# Reading a Binding Interface: A Minibinder for Thymidylate Kinase

The target is thymidylate kinase from Nocardia, an enzyme that phosphorylates dTMP on the way to the DNA building block dTTP. The binder is an 83-residue minibinder. Every structure and every effect on binding described here comes from a structure prediction model; none was measured in a laboratory.

Target sequence: MGRLITVDGAGGVGKSTTVTSTVKHLRSTGLPAYATSQPSRTILGDHIRGNTDTYTGIALACLVAGDRHHQQRVEIVPALADEKIVVCDRYLPSSLVLQVLDGVPAERVWQLNVGIRVPDVAVFLRADPKVIADRLAARGAHNRFERQPDYSIARELELFDQVAEDLRTRGWPVHVIDCTEHAKNETAVAIAHLVEPAAGPSR

Starting design: RRRFRRRVDIEVIGPDDEHDVAIIFGEDPDTGDYIEIFIWREDDDWYYFEIILSADGSVSAELYEVDEDFDDIDDVIDYVLDQ

Modelled complex:
Amino acid sequence: MGRLITVDGAGGVGKSTTVTSTVKHLRSTGLPAYATSQPSRTILGDHIRGNTDTYTGIALACLVAGDRHHQQRVEIVPALADEKIVVCDRYLPSSLVLQVLDGVPAERVWQLNVGIRVPDVAVFLRADPKVIADRLAARGAHNRFERQPDYSIARELELFDQVAEDLRTRGWPVHVIDCTEHAKNETAVAIAHLVEPAAGPSR
Amino acid sequence: RRRFRRRVDIEVIGPDDEHDVAIIFGEDPDTGDYIEIFIWREDDDWYYFEIILSADGSVSAELYEVDEDFDDIDDVIDYVLDQ
């Protein structure tokens, strides 16, 4: 019984750490979990990461969607059939924020992603903007969007909140977790409980 | 450009009758090249974006505009596959 968990949220909110810690916790309880990410760690995903200044707008939207389709076909679907728990750092919600910020209409982003699997758990991480600002100051900007002069942590948080609500109305299993005051492991344990057998009957 | 006239396994995931988008997946069984094509309509014009992952580890990504008038996405799919 394979499960797909996705983790989305603004830059600096702690997605990578949360994904790693969730996998670690699930494995410690004997569950076959692993971490992956989007863009994928394939040649296509690497190409996207290396060329986000070259590809913008609709071109980047197509590339990111294409990487997502490819990853689903060659990695995620087979892993779920092998009864693994896949914990994915970023998923379609990140495109609905970042590609829309890049000028692609949300409806077009949806169309490019037709057939992308709805996860068993769609986690959205949020935190106090000040906490995120401190993390970004220590980390530095990681992508083209964070480098833009009008970049706003509050704006990105707001867009992820809007996407989370839209996905909820579309029937996605959305779980919003505020991790402002949580120790790293508290968030990961909360996510792991959503898929553990002892937590299964409660949804 | 004749990538689809060779032994390429093609799977089309298109929208239902209400959508102007199609997604084509192909694989050349001889070379292992993987191909994805996105087709969409914008203001009565058709476009497609082609991604080729070559078996040798290179990536080609290119946007094209369809120079012909089509009313039906199925005709656009046929046109694109014939390129």

The site is mostly helical. One part is greasy, with I43, L44, A59, C62 and L63 of the target. Another is polar and positively charged, with H69, H70, R73 and R108. The starting design lays a β-sheet across both. Its F38, W40, F49, I51 and V59 cover the greasy part and its edge, while E11 forms a salt bridge with R73 and E36 hydrogen-bonds to the backbone of H70.

## 1. E11→R, E36→D, F38→W and V59→A

Could you kindly advise me whether E11→R, E36→D, F38→W and V59→A together weaken or strengthen the binder's predicted grip on the target?

They weaken it greatly, and the model no longer settles on a binding pose. In the starting design, E11 pairs with R73, E36 holds the backbone of H70, F38 sits among C62, A65, G66, H69 and L112, and V59 covers I43, L44 and H47. E11→R probably hurts, since it sets positive charge against positive charge, but the four substitutions cannot be separated. The starting design remains the running best.

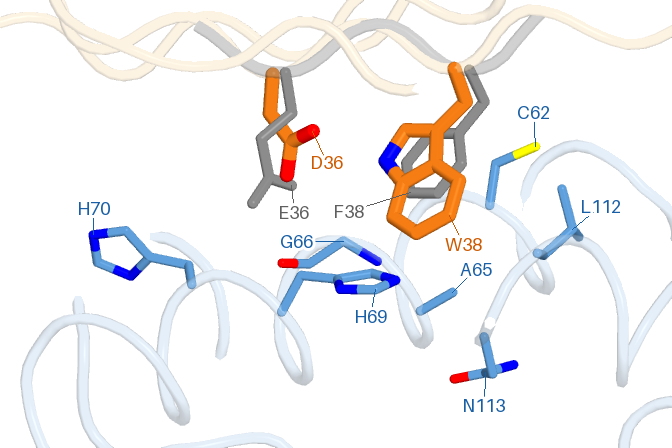
Close-up of F38→W and E36→D, with the variant laid onto the earlier design's pose: old side chains gray, new ones orange, and target residues, including C62, G66, H69 and L112, blue. Each close-up shows one of several predicted models, with close polar atoms joined by dashes; a bond that most other predictions lack is treated as absent in the text.

## 2. V21→S, F49→W, I51→L and G57→V

How would V21→S, F49→W, I51→L and G57→V change the binder's predicted engagement with the target?

They weaken it greatly, again leaving no reliable pose. Before the change, V21 rests on Q111, F49 on A59, C62 and L63, and I51 on L44 and L63, while G57 only grazes I43. Three of the four substitutions change side-chain size or shape in the greasy part, so a poorer fit there is a plausible cause, though none can be singled out. The running best is unchanged.

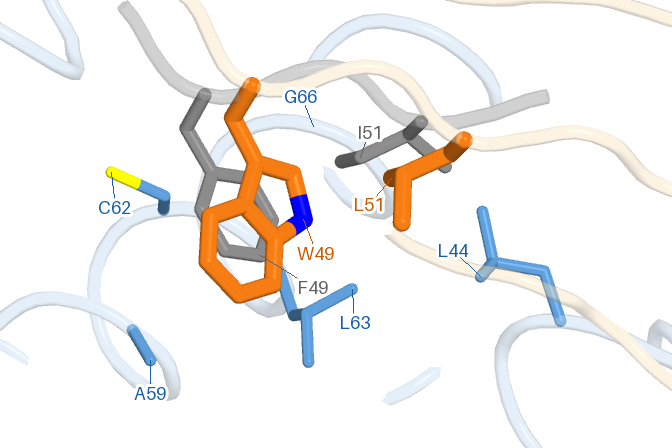
Close-up of F49→W and I51→L, with target residues L44, A59, C62, L63 and G66.

## 3. E27→T

Is E27→T a predicted upgrade over the running best for binding?

Yes, it's an upgrade, and this design becomes the running best. Yet residue 27, on the second strand, has no steady contact with the target before or after. The contacts therefore don't explain the gain. Threonine is generally at home in β-strands, so a steadier binder is one possibility.

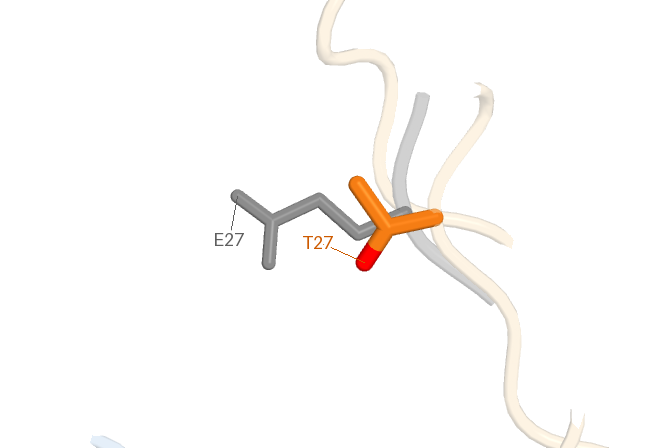
Close-up of E27→T, where no target residue is close enough to be drawn.

## 4. V21→D, W40→E, G57→F and A61→G

Is the set V21→D, W40→E, G57→F and A61→G a neutral change as far as predicted binding goes?

No, it's detrimental, and by a large margin: the pose is lost. W40 had covered I58, C62 and R108, V21 had rested on Q111, and A61 had touched L63. W40→E swaps a broad aromatic side chain for a smaller, charged one, which probably suits I58 and C62 poorly. Still, the blame is shared among four substitutions. The design with T27 stays the running best.

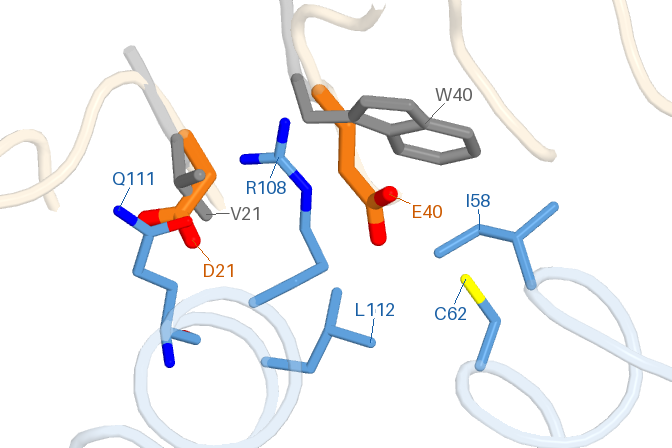
Close-up of W40→E and V21→D, with the variant laid onto the earlier design's pose, near target residues I58, C62, R108, Q111 and L112.

## 5. E36→Y

Could you kindly advise me whether E36→Y weakens or strengthens the predicted grip of this binder on the target?

Neither; the grip is essentially unchanged. E36, on the third strand, touches G66, and its side chain hydrogen-bonds to the backbone of H70. Y36 gives up G66 but packs against H70 and hydrogen-bonds to it, while the binder's Y34 gains V74. Tyrosine offers both a ring and a hydroxyl, so one good arrangement seems to replace another. The substitution is not carried forward.

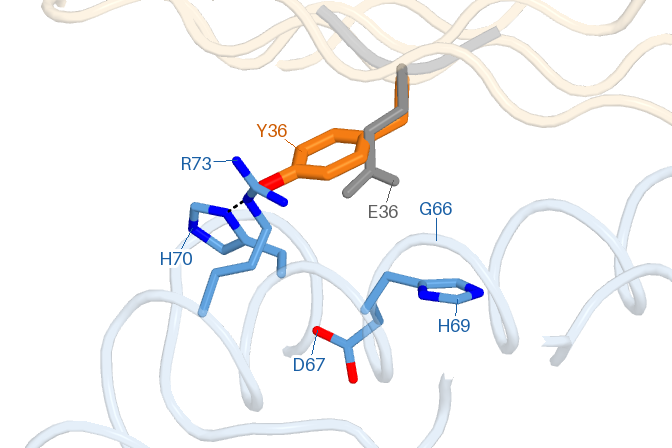
Close-up of E36→Y, with target residues G66, D67, H69, H70 and R73.

## 6. Y34→D

How would Y34→D change the binder's predicted engagement with the target?

It weakens engagement. Y34 lies against H70. D34 still touches H70 and even adds a hydrogen bond, but the salt bridge between the binder's E11 and the target's R73 disappears. The likely cost is the aromatic surface, which a small acid cannot replace. The running best keeps Y34.

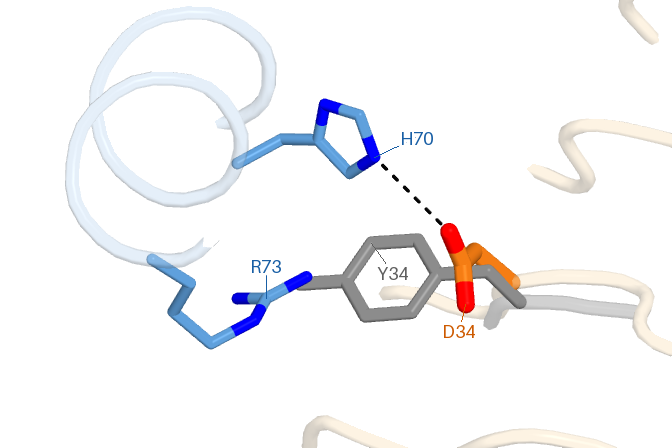
Close-up of Y34→D, with target residues H70 and R73.

## 7. E11→M, I23→P, Y34→F and R41→T

Is the combination E11→M, I23→P, Y34→F and R41→T a predicted upgrade over the running best for binding?

No, it's a downgrade. M11 loses the salt bridge with R73, P23 loses I23's contact with L112, and E36 lets go of the backbone of H70. Other contacts survive: F34 covers H70 and R73, and residue 41 keeps its hydrogen bond to R108 because the binder's backbone makes it. The losses at 11 and 23 probably outweigh what remains, but their shares are unknown. Nothing is carried forward.

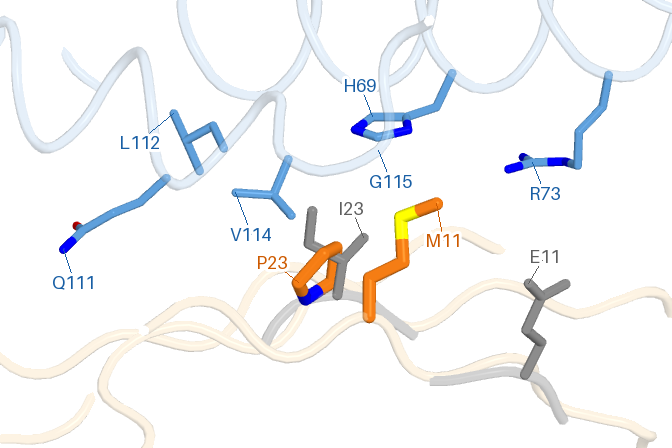
Close-up of I23→P and E11→M, with target residues H69, R73, Q111, L112, V114 and G115.

## 8. F49→L

Is F49→L a neutral change as far as predicted binding goes?

No, it's strongly detrimental. F49, on the fourth strand, spans A59, C62 and L63. L49 reaches only C62, and the distant E11–R73 salt bridge goes too. Leucine is greasy but smaller, so it probably leaves part of this surface uncovered. The running best keeps F49.

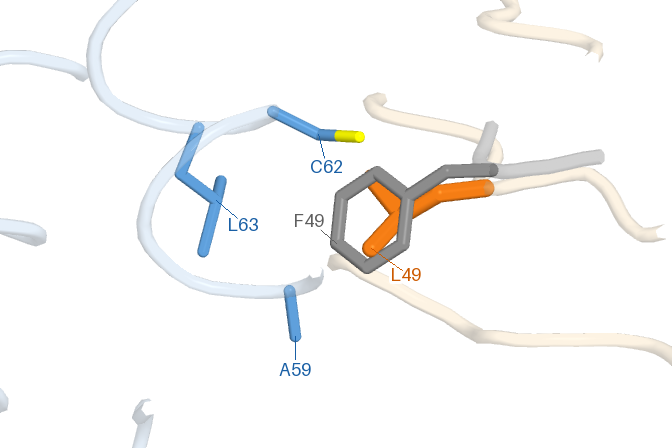
Close-up of F49→L, with target residues A59, C62 and L63.

## 9. E11→Q, F25→A, E36→R and V59→P

Could you kindly advise me whether E11→Q, F25→A, E36→R and V59→P weaken or strengthen the binder's predicted grip?

They weaken it greatly. Q11 only grazes V114 instead of pairing with R73. A25 loses F25's contacts with H69 and R73. R36 touches H69 but no longer holds H70, P59 loses L44, and F38 loses H69. A reasonable inference is that lost charge pairing and lost bulk add up, with no way to divide the damage. The running best stands.

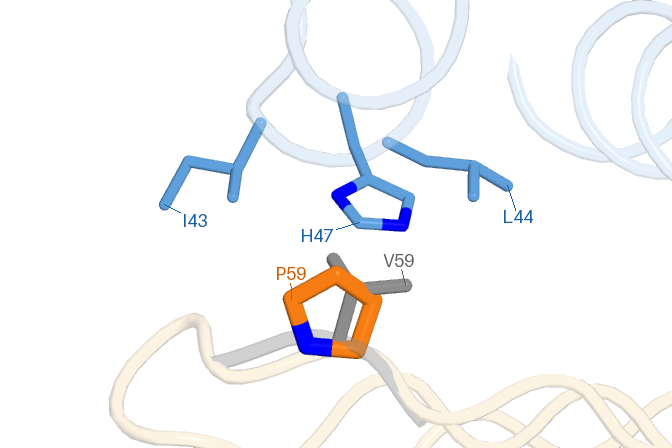
Close-up of V59→P, with target residues I43, L44 and H47.

## 10. I23→V, F25→I, Y34→E and E36→Y

How would I23→V, F25→I, Y34→E and E36→Y change the binder's predicted engagement with the target?

They weaken it, despite several new contacts. V23 reaches H69, L112 and V114, E34 forms a salt bridge with R73, Y36 packs on H69 and H70 and hydrogen-bonds to H70 and R73, and T27 also hydrogen-bonds to R73. I25 keeps F25's contacts. In exchange, E11 loses R73, R41 loses its backbone bond to R108, and L53 loses I43. Perhaps R73 is simply pulled from one partner to others. The set is not carried forward.

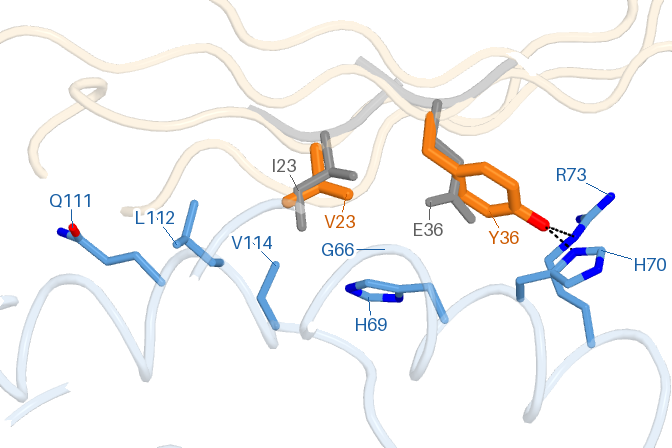
Close-up of E36→Y and I23→V, with target residues G66, H69, H70, R73, Q111, L112 and V114.

## 11. E11→L

Is E11→L a predicted upgrade over the running best for binding?

No, it's a large downgrade. L11 finds no steady contact, the whole pose shifts, and E36 loses its bond to the backbone of H70. Leucine carries no charge to pair with R73, which is probably why position 11 stops helping. The running best keeps E11.

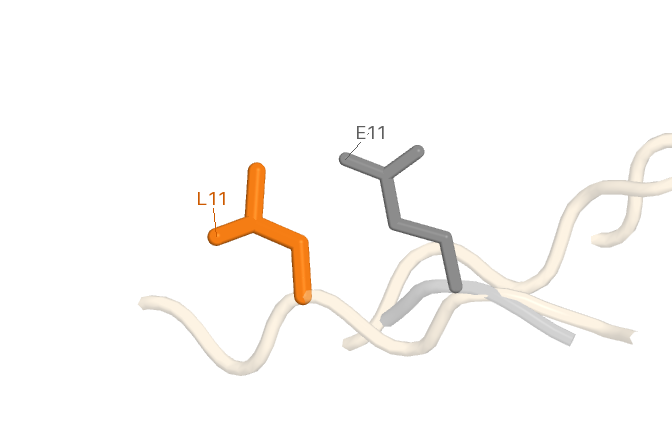
Close-up of E11→L, with the old binder laid onto the new pose and no target residue close enough to be drawn.

## 12. T27→E, E36→V, I51→V and Y64→F

Is the set T27→E, E36→V, I51→V and Y64→F a neutral change as far as predicted binding goes?

No, it's highly detrimental, and no dependable pose remains. T27 and Y64 had no steady target contact, but E36 held H70 and I51 covered L44 and L63. V36 has no side-chain group to hydrogen-bond with, a likely handicap, though the set doesn't isolate it. The running best is unchanged.

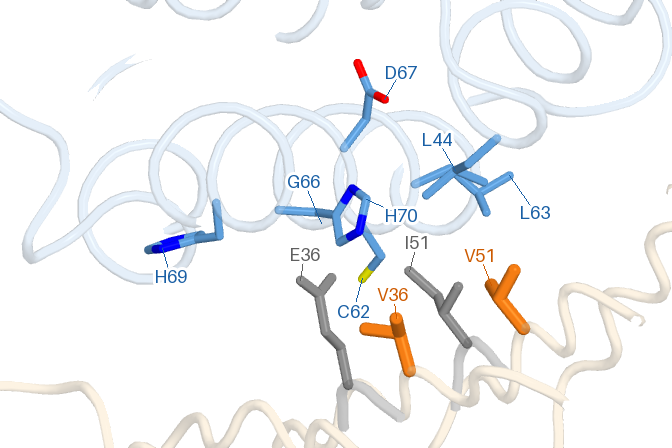
Close-up of I51→V and E36→V, with target residues L44, C62, L63, G66, D67, H69 and H70.

## 13. H19→S, I23→V, E36→Y and D74→E

Could you kindly advise me whether H19→S, I23→V, E36→Y and D74→E weaken or strengthen the binder's predicted grip?

They strengthen it, and all four substitutions enter the running best. V23 reaches H69, L112 and V114, where I23 touched only L112. Y36 packs on H69 and H70 and hydrogen-bonds to H70. Nearby, I13 gains H69 and P15 gains Q111 and V114, while F25 loses H69. S19 barely meets Q111, and residue 74 touches nothing. Broader cover around H69 and V114 may explain the gain. E36→Y alone made no real difference earlier, so the credit belongs to the set.

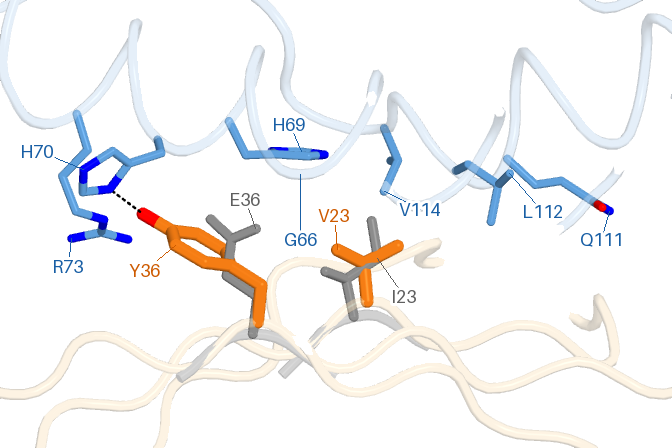
Close-up of E36→Y and I23→V in this design, with target residues G66, H69, H70, R73, Q111, L112 and V114.

## 14. F25→L, Y34→F, F49→M and S54→E

How would F25→L, Y34→F, F49→M and S54→E change the binder's predicted engagement with the target?

They leave it about the same. F34 keeps H70 and V74, M49 keeps A59, C62 and L63, and L25 keeps R73 and adds H69. E54, like S54, only brushes I43. T27 and Y36 gain hydrogen bonds to R73, while E11 loses its salt bridge there, I13 loses H69 and P15 loses Q111. Similar greasy cover probably keeps the balance. The set is not carried forward.

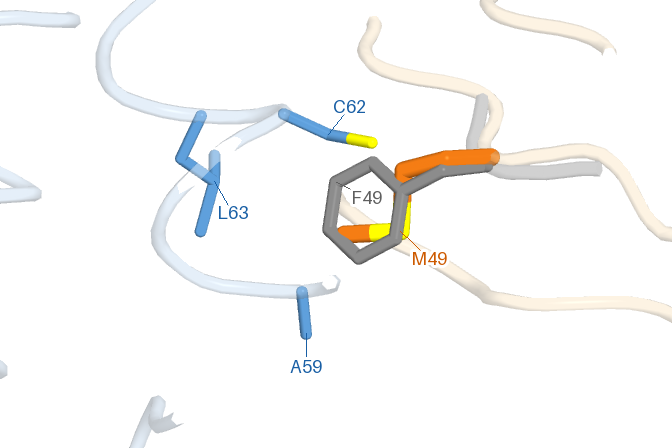
Close-up of F49→M, with target residues A59, C62 and L63.

## 15. G14→I

Is G14→I a predicted upgrade over the running best for binding?

No, it's a sideways move. G14 only brushes V114, and I14 has no steady contact at all. Around it, F25 gains H69 while I13 and V23 lose it. Added grease probably brings little when it doesn't meet the target. The running best keeps G14.

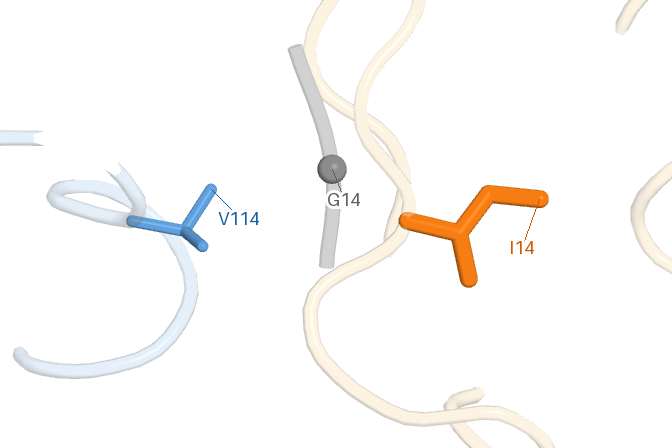
Close-up of G14→I, with target residue V114.

## 16. R6→D

Is R6→D a neutral change as far as predicted binding goes?

Yes, about neutral. Residue 6 sits in a loop with no steady target contact in either form, so even a reversal of charge probably has little to act on. The substitution is not carried forward.

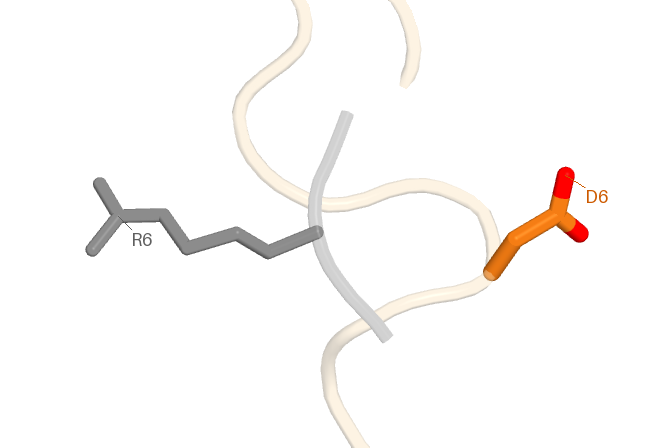
Close-up of R6→D, with the old binder laid onto the new pose and no target residue close enough to be drawn.

## 17. Y36→F

Could you kindly advise me whether Y36→F weakens or strengthens the predicted grip of this binder on the target?

It weakens it greatly, and the model loses its confident pose. Y36 packs on H69 and H70 and hydrogen-bonds to H70. Phenylalanine keeps the ring but lacks the hydroxyl, so the lost hydrogen bond is the likely reason. The running best keeps Y36.

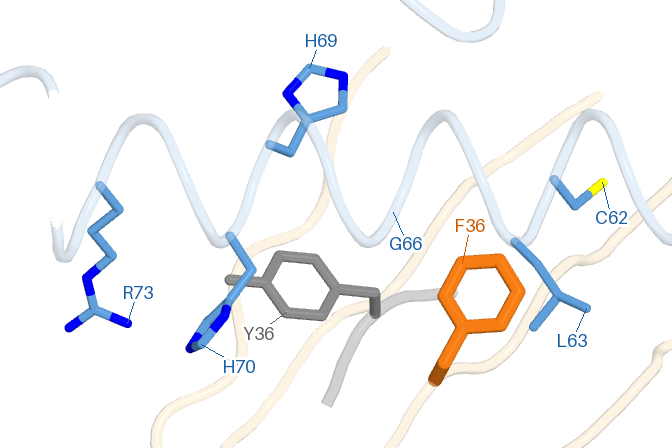
Close-up of Y36→F, with target residues C62, L63, G66, H69, H70 and R73.

## What this target wants from a binder

The overall best is the design carrying E27→T together with H19→S, I23→V, E36→Y and D74→E. It is predicted to bind better than the starting design.

Final design: RRRFRRRVDIEVIGPDDESDVAVIFGTDPDTGDYIYIFIWREDDDWYYFEIILSADGSVSAELYEVDEDFDDIEDVIDYVLDQ

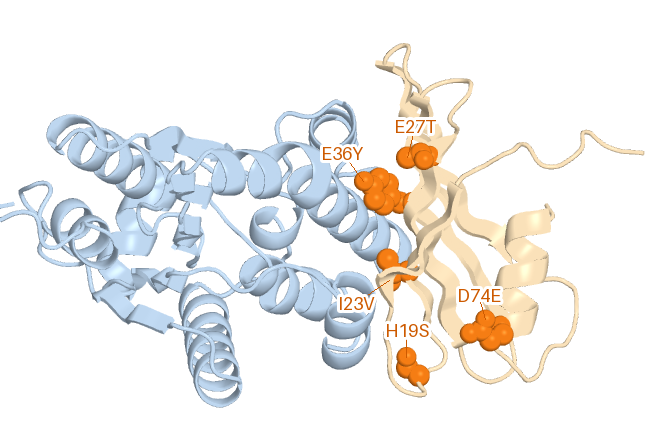
The whole final complex, with the target pale blue, the binder pale orange, and the side chains that differ from the start shown as orange spheres.

For the greasy part of the target, the predictions favor large, well-fitted side chains. Position 49 needs enough reach to cover A59, C62 and L63: phenylalanine does this, leucine falls short, and methionine holds up within a mixed set. F38, W40, I51 and V59 also carry this region, but they were changed only in groups, so keeping them is a cautious choice rather than a proven need.

Near H70, the predictions favor an aromatic residue at 34 and a side chain at 36 that can hydrogen-bond. Glutamate and tyrosine score alike at 36 when swapped alone, while removing tyrosine's hydroxyl in the later design is costly. At 23, valine belongs to the improved set, where it covers H69, L112 and V114.

At position 11, the predictions favor glutamate facing R73. Leucine alone is much worse, and arginine, methionine and glutamine all appear in losing sets. The salt bridge is not the whole story, though, since one mixed set loses it and holds level.

What to avoid is positive charge facing R73, undersized side chains over the greasy part, and trust in contact gains alone. Positions away from the target deserve testing too: R6→D changes little, yet E27→T helps for reasons the contacts don't show.